Client: The most distinctive residue at this site is a tryptophan on one strand of the target, a DUF2945 domain-containing protein from Nocardia. My binder is a nanobody, and both chains are numbered sequentially.

Target: MFDKLAVGDSVAWWADSHGRGVEAHDPKAVLRSGRVVSVHHHPTEPNRVVACLVECRAPAAGVYIATIRPDQGHQPTVLTRADDH

Starting nanobody: DVQLVESGGGVVQPGGSLRLSCVASGYTSDIIAMGWYRQAPGKEREKVAHILRRDNINYADSAKGRFTISRDESKNTVYLQMNSLRPEDTAAYYCRAVEFEYGTSYWGQGTLVTVSS

Folding the sequences together gives this model.
């Protein structure tokens, strides 16, 4: 899934209170969502994404940036592609 | 404001089936997830199932194999098909929807399911 992410995509993933990726059925899982603002690839494997920065919003806190990574267990789902906006 | 209206609850014998529906209405940002929770008297509310968009589905262990969640995204409607119902499934069932912009959760008023033994 990470390899299909593009800047401008809206994505969601499940994380615990420390921001680590967890399964959706985990009692500690919180649904996080936002819009991809950058995609970072492996330096020698151009199709392998190693991190994405996601712009998120919180009701009281306003805008913040989350980093999602395969090695942190994040499993993002694309909600809407950038070309659908 | 987003409003959620549940329907389909009722009284059923053990082993029976019910189909719950929940319709989201009102003006809102995109609804990215919908799901079902339940609360029996004197117990904490617990997740039963949820669906992200139309095909990212998760069930609580107690629901696996007996309940099926589905969503008609074009109508912002979520369904819960409940089969092989047991007395321990007796609870108020609540619909939840999560909107994209702020991650705000909206809850329905609940629909009562009673499985009498």
């Amino acid at each position: 899934m990470f390899d299909k992410l593009a800047v401008g995509d809206s994505v969601a993933w499940w994380a615990d209170s420390h921001g680590r990726g967890v399964e959706a059925h985990d009692p500690k899982a919180v649904l996080r969502s936002g819009r991809v603002v950058s995609v970072h690839h492996h330096p020698t494997e151009p199709n392998r994404v190693v991190a994405c920065l996601v712009e998120c919003r919180a009701p009281a806190a306003g805008v913040y940036i989350a980093t999602i990574r395969p090695d942190q267990g994040h499993q993002p789902t694309v909600l809407t592609r950038a070309d659908d906006h | 404001d987003v409003q959620l209206v549940e329907s389909g609850g009722g009284v059923v014998q053990p082993g029976g089936s019910l189909r719950l529906s929940c319709v989201a209405s009102g003006y809102t940002s995109d609804i990215i997830a919908m799901g079902w929770y339940r609360q029996a008297p004197g117990k904490e509310r617990e997740k039963v199932a949820h669906i992200l968009r139309r095909d990212n589905i998760n069930y609580a262990d107690s629901a696996k194999g007996r309940f099926t969640i589905s969503r008609d995204e074009s109508k912002n409607t979520v369904y819960l098909q409940m089969n092989s119902l047991r007395p321990e499934d007796t609870a108020a069932y609540y619909c939840r929807a999560v909107e994209f912009e702020y991650g705000t959760s909206y809850w329905g008023q609940g629909t009562l399911v009673t499985v009498s033994s």

Consultant: Every structure and binding effect here is inferred by computation, not observed. The starting nanobody has no reliable modelled position on the target.

Client: Does R53S/N56Y/F100T/E101D make it bind better?

Consultant: No, it is predicted to bind worse. Two mutations are in CDR2 and two in CDR3. Neither design docks convincingly, so no contacts explain the drop. The start remains the running best.

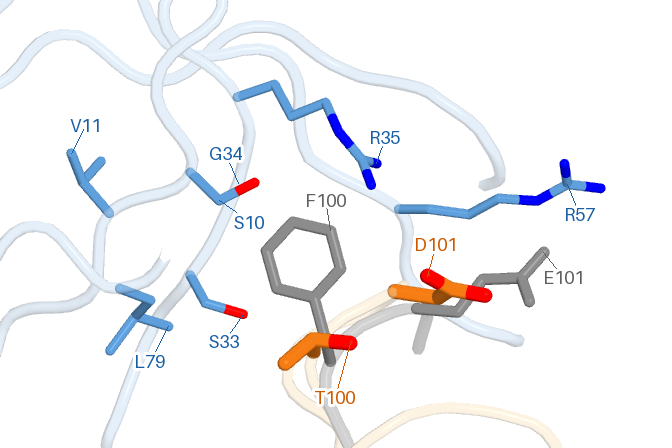
F100T/E101D near target Ser33, Gly34 and Arg57, with old side chains gray, new ones orange and target residues blue. Here and below, any dashes link polar atoms that lie close in one sampled model; some don't hold up in repeat predictions, and the text doesn't count them.

Client: Would R53G/N56D bind less well than the running best?

Consultant: No, predicted binding is far better, and this becomes the running best. A definite pose appears: in CDR2, Gly53 grazes target Leu79, while Asp56 rests on target Thr77 and hydrogen-bonds to it. Removing a long arginine may let the loop approach, though the two mutations' effects can't be separated.

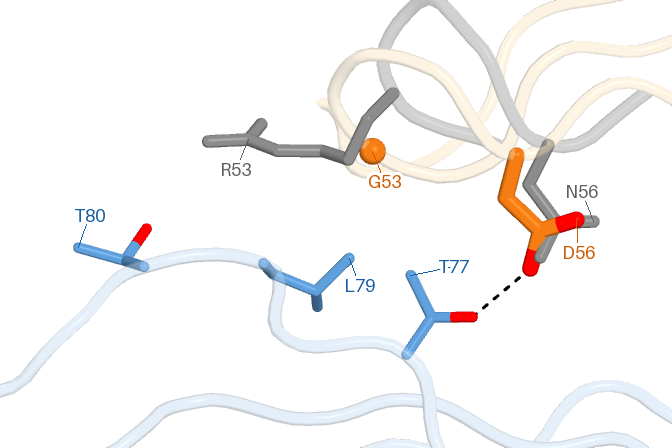
R53G/N56D beside target Thr77, Leu79 and Thr80.

Client: Is D30H/L52H/F100L/E101Y better, worse or a tie?

Consultant: Far worse in the prediction, with no dependable pose. Asp30 in CDR1 only brushes target Thr80, but the others give up more. CDR2's Leu52 lies against target Ala12, Leu31, Thr77 and Leu79, a largely nonpolar patch that probably suits histidine less. In CDR3, Phe100 covers target Ser10, Ser33, Gly34 and Leu79, and Glu101 forms a salt bridge with target Arg57.

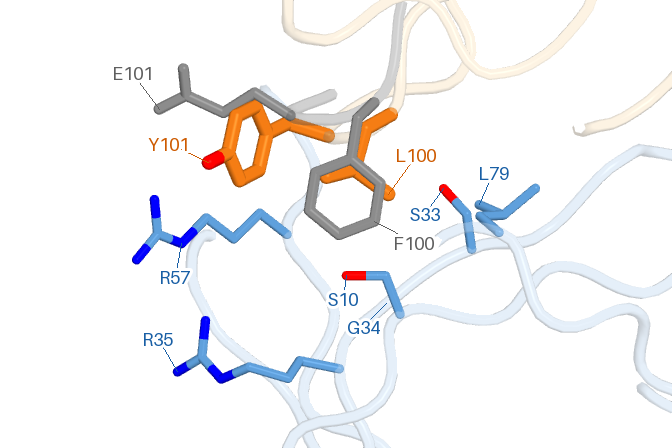
F100L/E101Y laid onto the earlier design's pose, near target Ser33, Gly34, Arg57 and Leu79.

Client: Does N58H improve binding?

Consultant: Yes, predicted binding goes up, and we keep it. Asn58 in CDR2 only skims target Ala24 and His25, whereas histidine settles against His25, plausibly because a ring offers more surface. Binder Glu101 also gains packing against target Arg57.

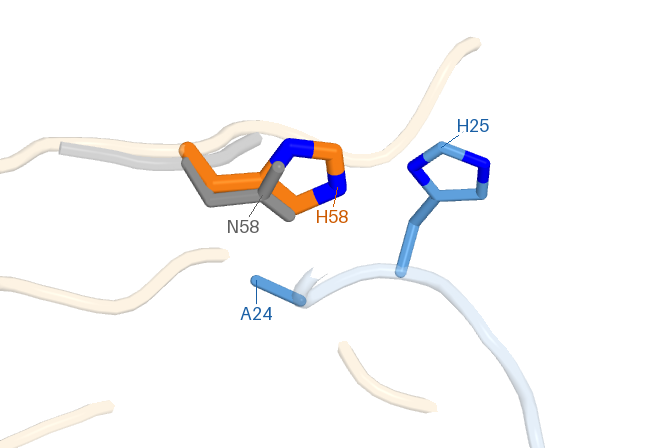
N58H beside target Ala24 and His25.

Client: Would A33F weaken binding?

Consultant: No, it is expected to bind better and is carried forward. Ala33 in CDR1 hardly reaches target Leu31. Phenylalanine meets both Leu31 and that tryptophan, Trp14, probably burying hydrophobic surface that alanine leaves uncovered.

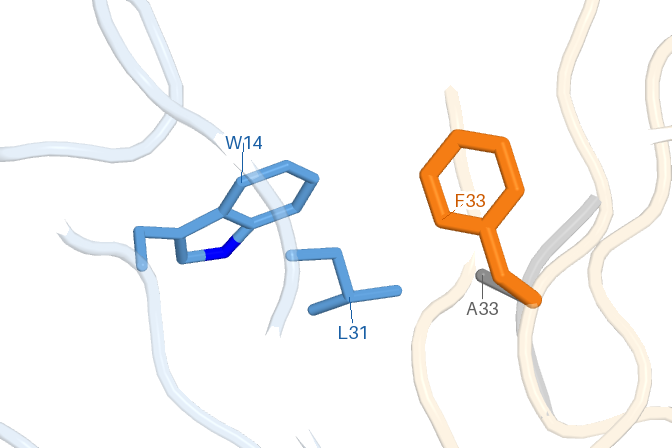
A33F with target Trp14 and Leu31.

Client: How would you tag D30N/F33V/H58Y/E101K?

Consultant: Far worse, by prediction. Binder Val33 keeps target Leu31, which binder Ile32 now also touches, but loses Trp14. Lys101 trades the salt bridge for a positive charge against target Arg57. Either could hurt. Tyr58 still meets target His25, and position 30 has no lasting contact before or after.

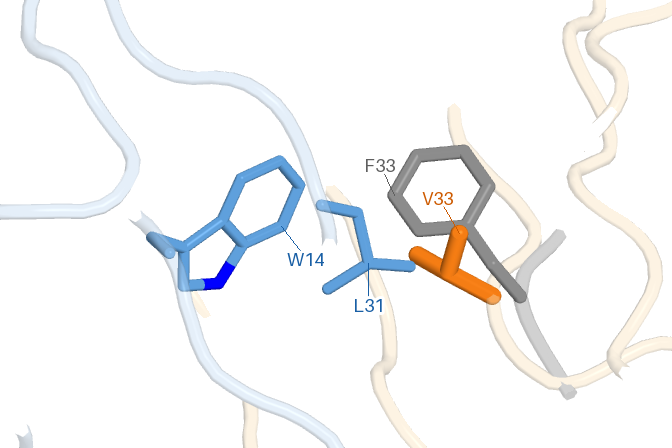
F33V with target Trp14 and Leu31.

Client: Does F33W/D56Q/F100M/Y102F bind better?

Consultant: No, modelled binding is far worse, and the pose becomes uncertain. Tryptophan may crowd target Trp14 and Leu31, glutamine lengthens the partner of Thr77, and methionine replaces the ring over Ser33 and Gly34. CDR3's Tyr102, which lies along target Arg57, Ala58 and Pro59, loses its hydroxyl. No single culprit can be identified.

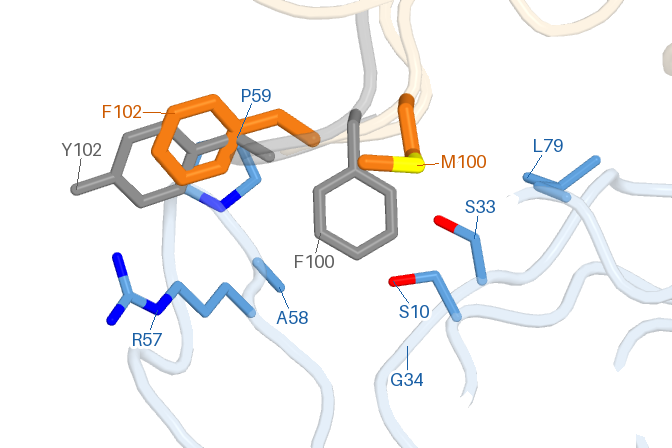
F100M/Y102F near target Ser33, Gly34, Arg57 and Pro59.

Client: Would D56N/Y102I bind less well than the running best?

Consultant: No, about as well in the model, so the running best stands. Asn56 touches target Thr77 without the hydrogen bond, and Ile102 retains only Pro59. Elsewhere, binder Ile32 gains target Leu31, Leu52 exchanges target Ala12 for Leu79, and Glu101 gains a backbone hydrogen bond to target Ser33. These shifts may offset the losses.

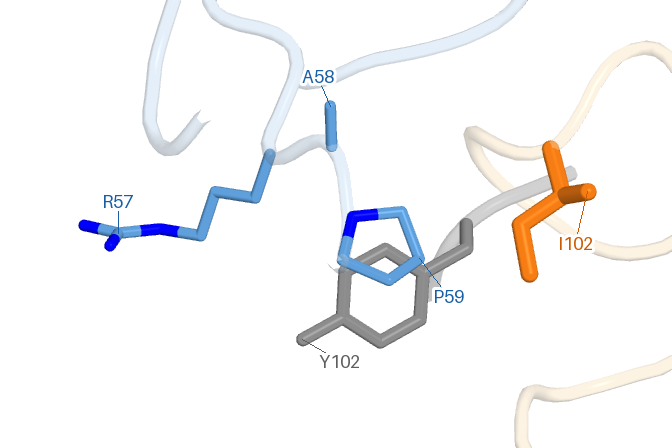
Y102I beside target Arg57, Ala58 and Pro59.

Client: Better, worse or tie for F33I/F100Y?

Consultant: Predicted far worse, without a trustworthy pose. Isoleucine branches near the backbone and may fall short of target Trp14, as valine does. Tyrosine adds a hydroxyl where Phe100 fits against target Ser10, Ser33, Gly34 and Leu79, perhaps with no room to spare. Either or both could be responsible.

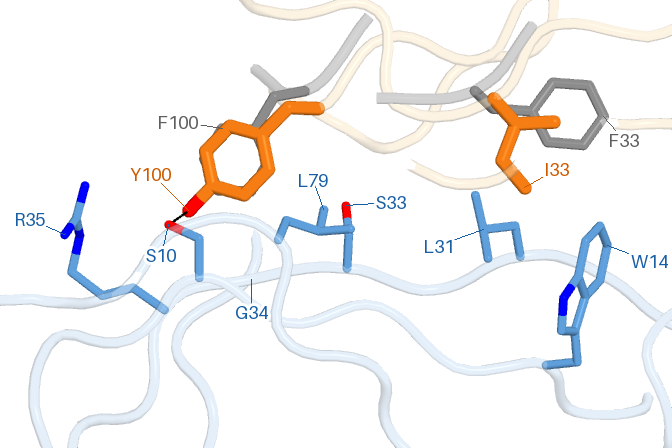
F33I/F100Y among target Trp14, Leu31, Ser33, Gly34 and Leu79.

Client: Does I32T/H50W/L52M/E101Y help?

Consultant: No, computed binding falls sharply and docking is unreliable. In the running best, CDR1's Ile32 touches target Leu79, His50 in CDR2 meets Trp14, and Leu52 covers Ala12, Leu31 and Thr77. The variant makes the first more polar, enlarges the second and reshapes the third, while also removing the charge that pairs with target Arg57.

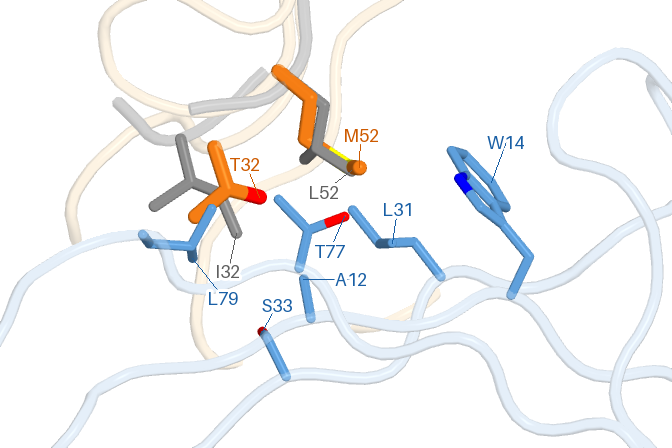
I32T/L52M near target Ala12, Leu31, Thr77 and Leu79.

Client: Would F33L/H58W/V98I/G103L bind less well?

Consultant: No, it is predicted to bind about as well, and isn't adopted. Leu33 reaches both target Trp14 and Leu31, suggesting that reach matters more than aromaticity. Trp58 keeps target His25. In CDR3, Ile98 touches target Leu31 as valine does, and Leu103 adds contacts with Leu31 and Arg32 that glycine lacks, for no net gain.

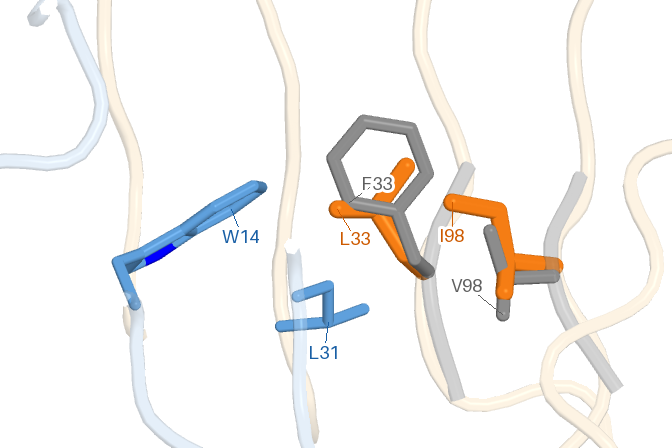
F33L/V98I with target Trp14 and Leu31.

Client: What tag does D30Y/H50Y/G53M/F100S get?

Consultant: Far worse, as modelled, with no settled pose. Serine can't supply Phe100's broad contact, methionine adds bulk where Gly53 sits near target Leu79, and tyrosine enlarges the residue facing target Trp14. Asp30 has no stable contact to lose.

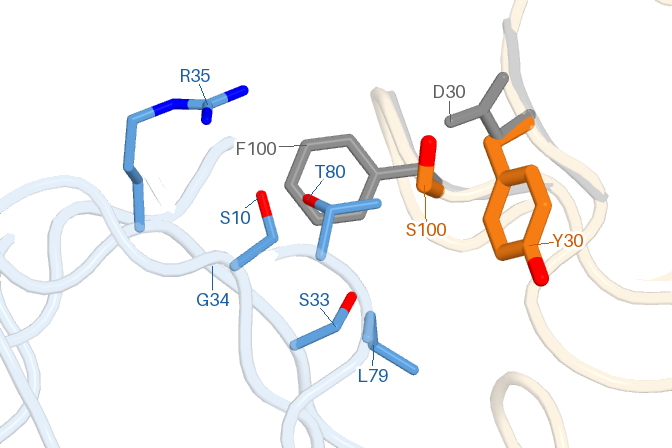
D30Y/F100S laid onto the earlier design's pose, near target Ser33, Gly34, Leu79 and Thr80.

Client: Does I32E/F100G raise affinity?

Consultant: No, expected affinity is far lower, and no clear pose remains. Glutamate puts a charge where Ile32 meets target Leu79, and glycine removes the ring touching that same leucine. Both plausibly strip its hydrophobic cover.

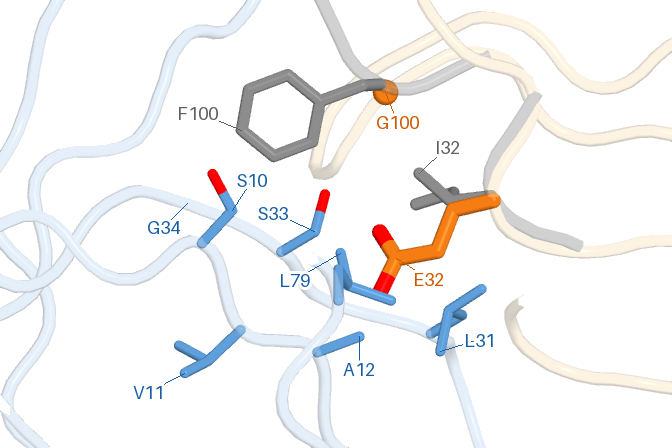
I32E/F100G laid onto the earlier design's pose, near target Leu31, Ser33, Gly34 and Leu79.

Client: Would D30K/G53W/D56N/E101I bind less well than the running best?

Consultant: Yes, far less well in the prediction, which finds no secure pose. Asn56 is tolerated in D56N/Y102I, and Asp30 makes no consistent contact. That points toward tryptophan crowding target Leu79, or isoleucine abolishing the salt bridge to target Arg57.

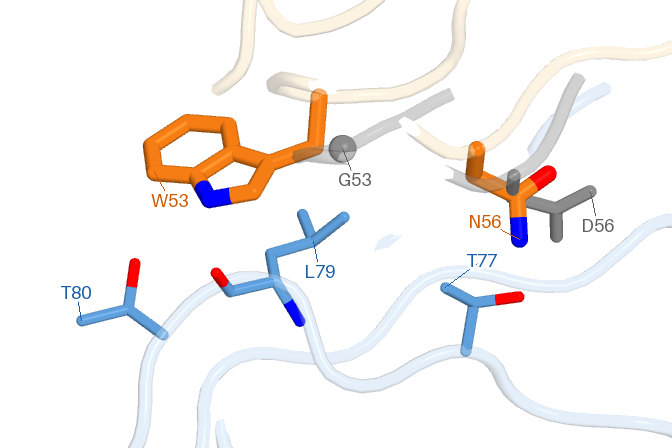
G53W/D56N beside target Thr77, Leu79 and Thr80.

Client: And Y102I alone: better, worse or tie?

Consultant: A predicted tie, so the running best is unchanged. Isoleucine keeps target Pro59 but releases Arg57 and Ala58. Possibly in compensation, binder Glu101 gains hydrogen bonds involving the backbone, with target Ser33 and Arg57, and Ile32 picks up target Leu31. Since D56N/Y102I also ties, Asp56's hydrogen bond looks dispensable.

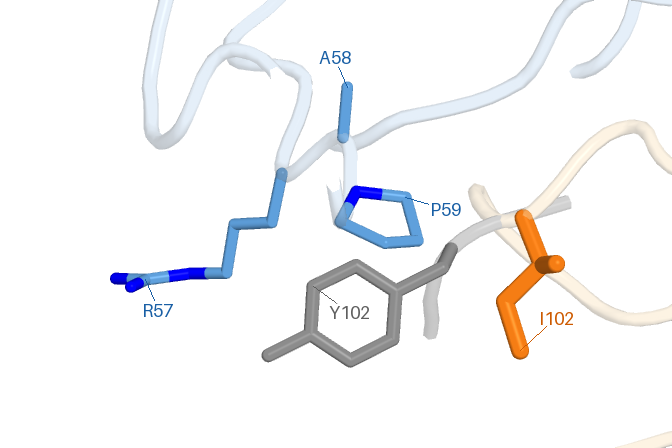
Y102I beside target Arg57, Ala58 and Pro59.

Client: Does S29A/V98I/Y102I/G103T bind better?

Consultant: Yes, predicted binding rises, making it the running best. Thr103 reaches target Val30, where glycine has no steady partner. Ile98 stays on target Leu31, Ile102 keeps Pro59, and CDR1's position 29 still has no stable contact. Binder Ile32 gains target Leu31, Leu52 gains Leu79, and Glu101 gains the backbone hydrogen bond to Ser33. The Val30 contact is a plausible contributor, but nothing isolates it.

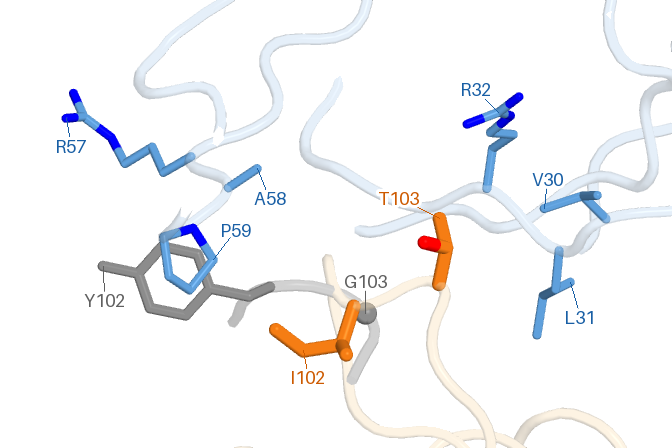
Y102I/G103T near target Val30, Leu31, Arg57 and Pro59.

Client: Which design is best overall?

Consultant: That one, carrying S29A/A33F/R53G/N56D/N58H/V98I/Y102I/G103T. It has a confidently modelled interface and is predicted to bind far better than the start.

Final nanobody: DVQLVESGGGVVQPGGSLRLSCVASGYTADIIFMGWYRQAPGKEREKVAHILGRDDIHYADSAKGRFTISRDESKNTVYLQMNSLRPEDTAAYYCRAIEFEITTSYWGQGTLVTVSS

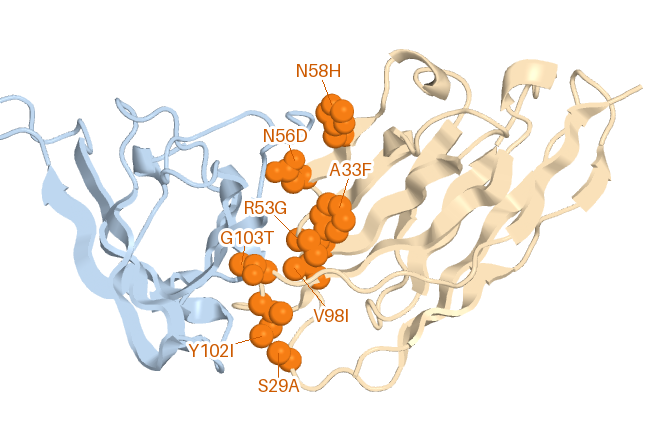
The final complex, with the target pale blue, the binder pale orange and side chains that differ from the start as orange spheres.

Client: So what does this target want from a binder?

Consultant: The predictions favor hydrophobic cover over target Trp14, Leu31 and Leu79. Binder Ile32, Leu52 and Ile98 gather around Leu31, and position 33 wants enough reach to touch Trp14 too, as phenylalanine and leucine do. Phe100 lies across target Ser33, Gly34 and Leu79, and Glu101 sits beside Arg57. Every variant replacing either fares worse, though always with other mutations present.

At the edges, they favor glycine at binder position 53, aspartate or asparagine at 56 against target Thr77, and histidine at 58, although its contact with target His25 isn't evident in the final model. Position 102 accepts tyrosine or isoleucine against target Pro59, Thr103 reaches Val30, and framework Lys47 hydrogen-bonds to the backbone of target Ala24.

Judging from combined mutations, they discourage bulk at binder positions 50 and 53, polar replacements at 32 and 52, valine, isoleucine or tryptophan at 33, and a positive charge facing target Arg57.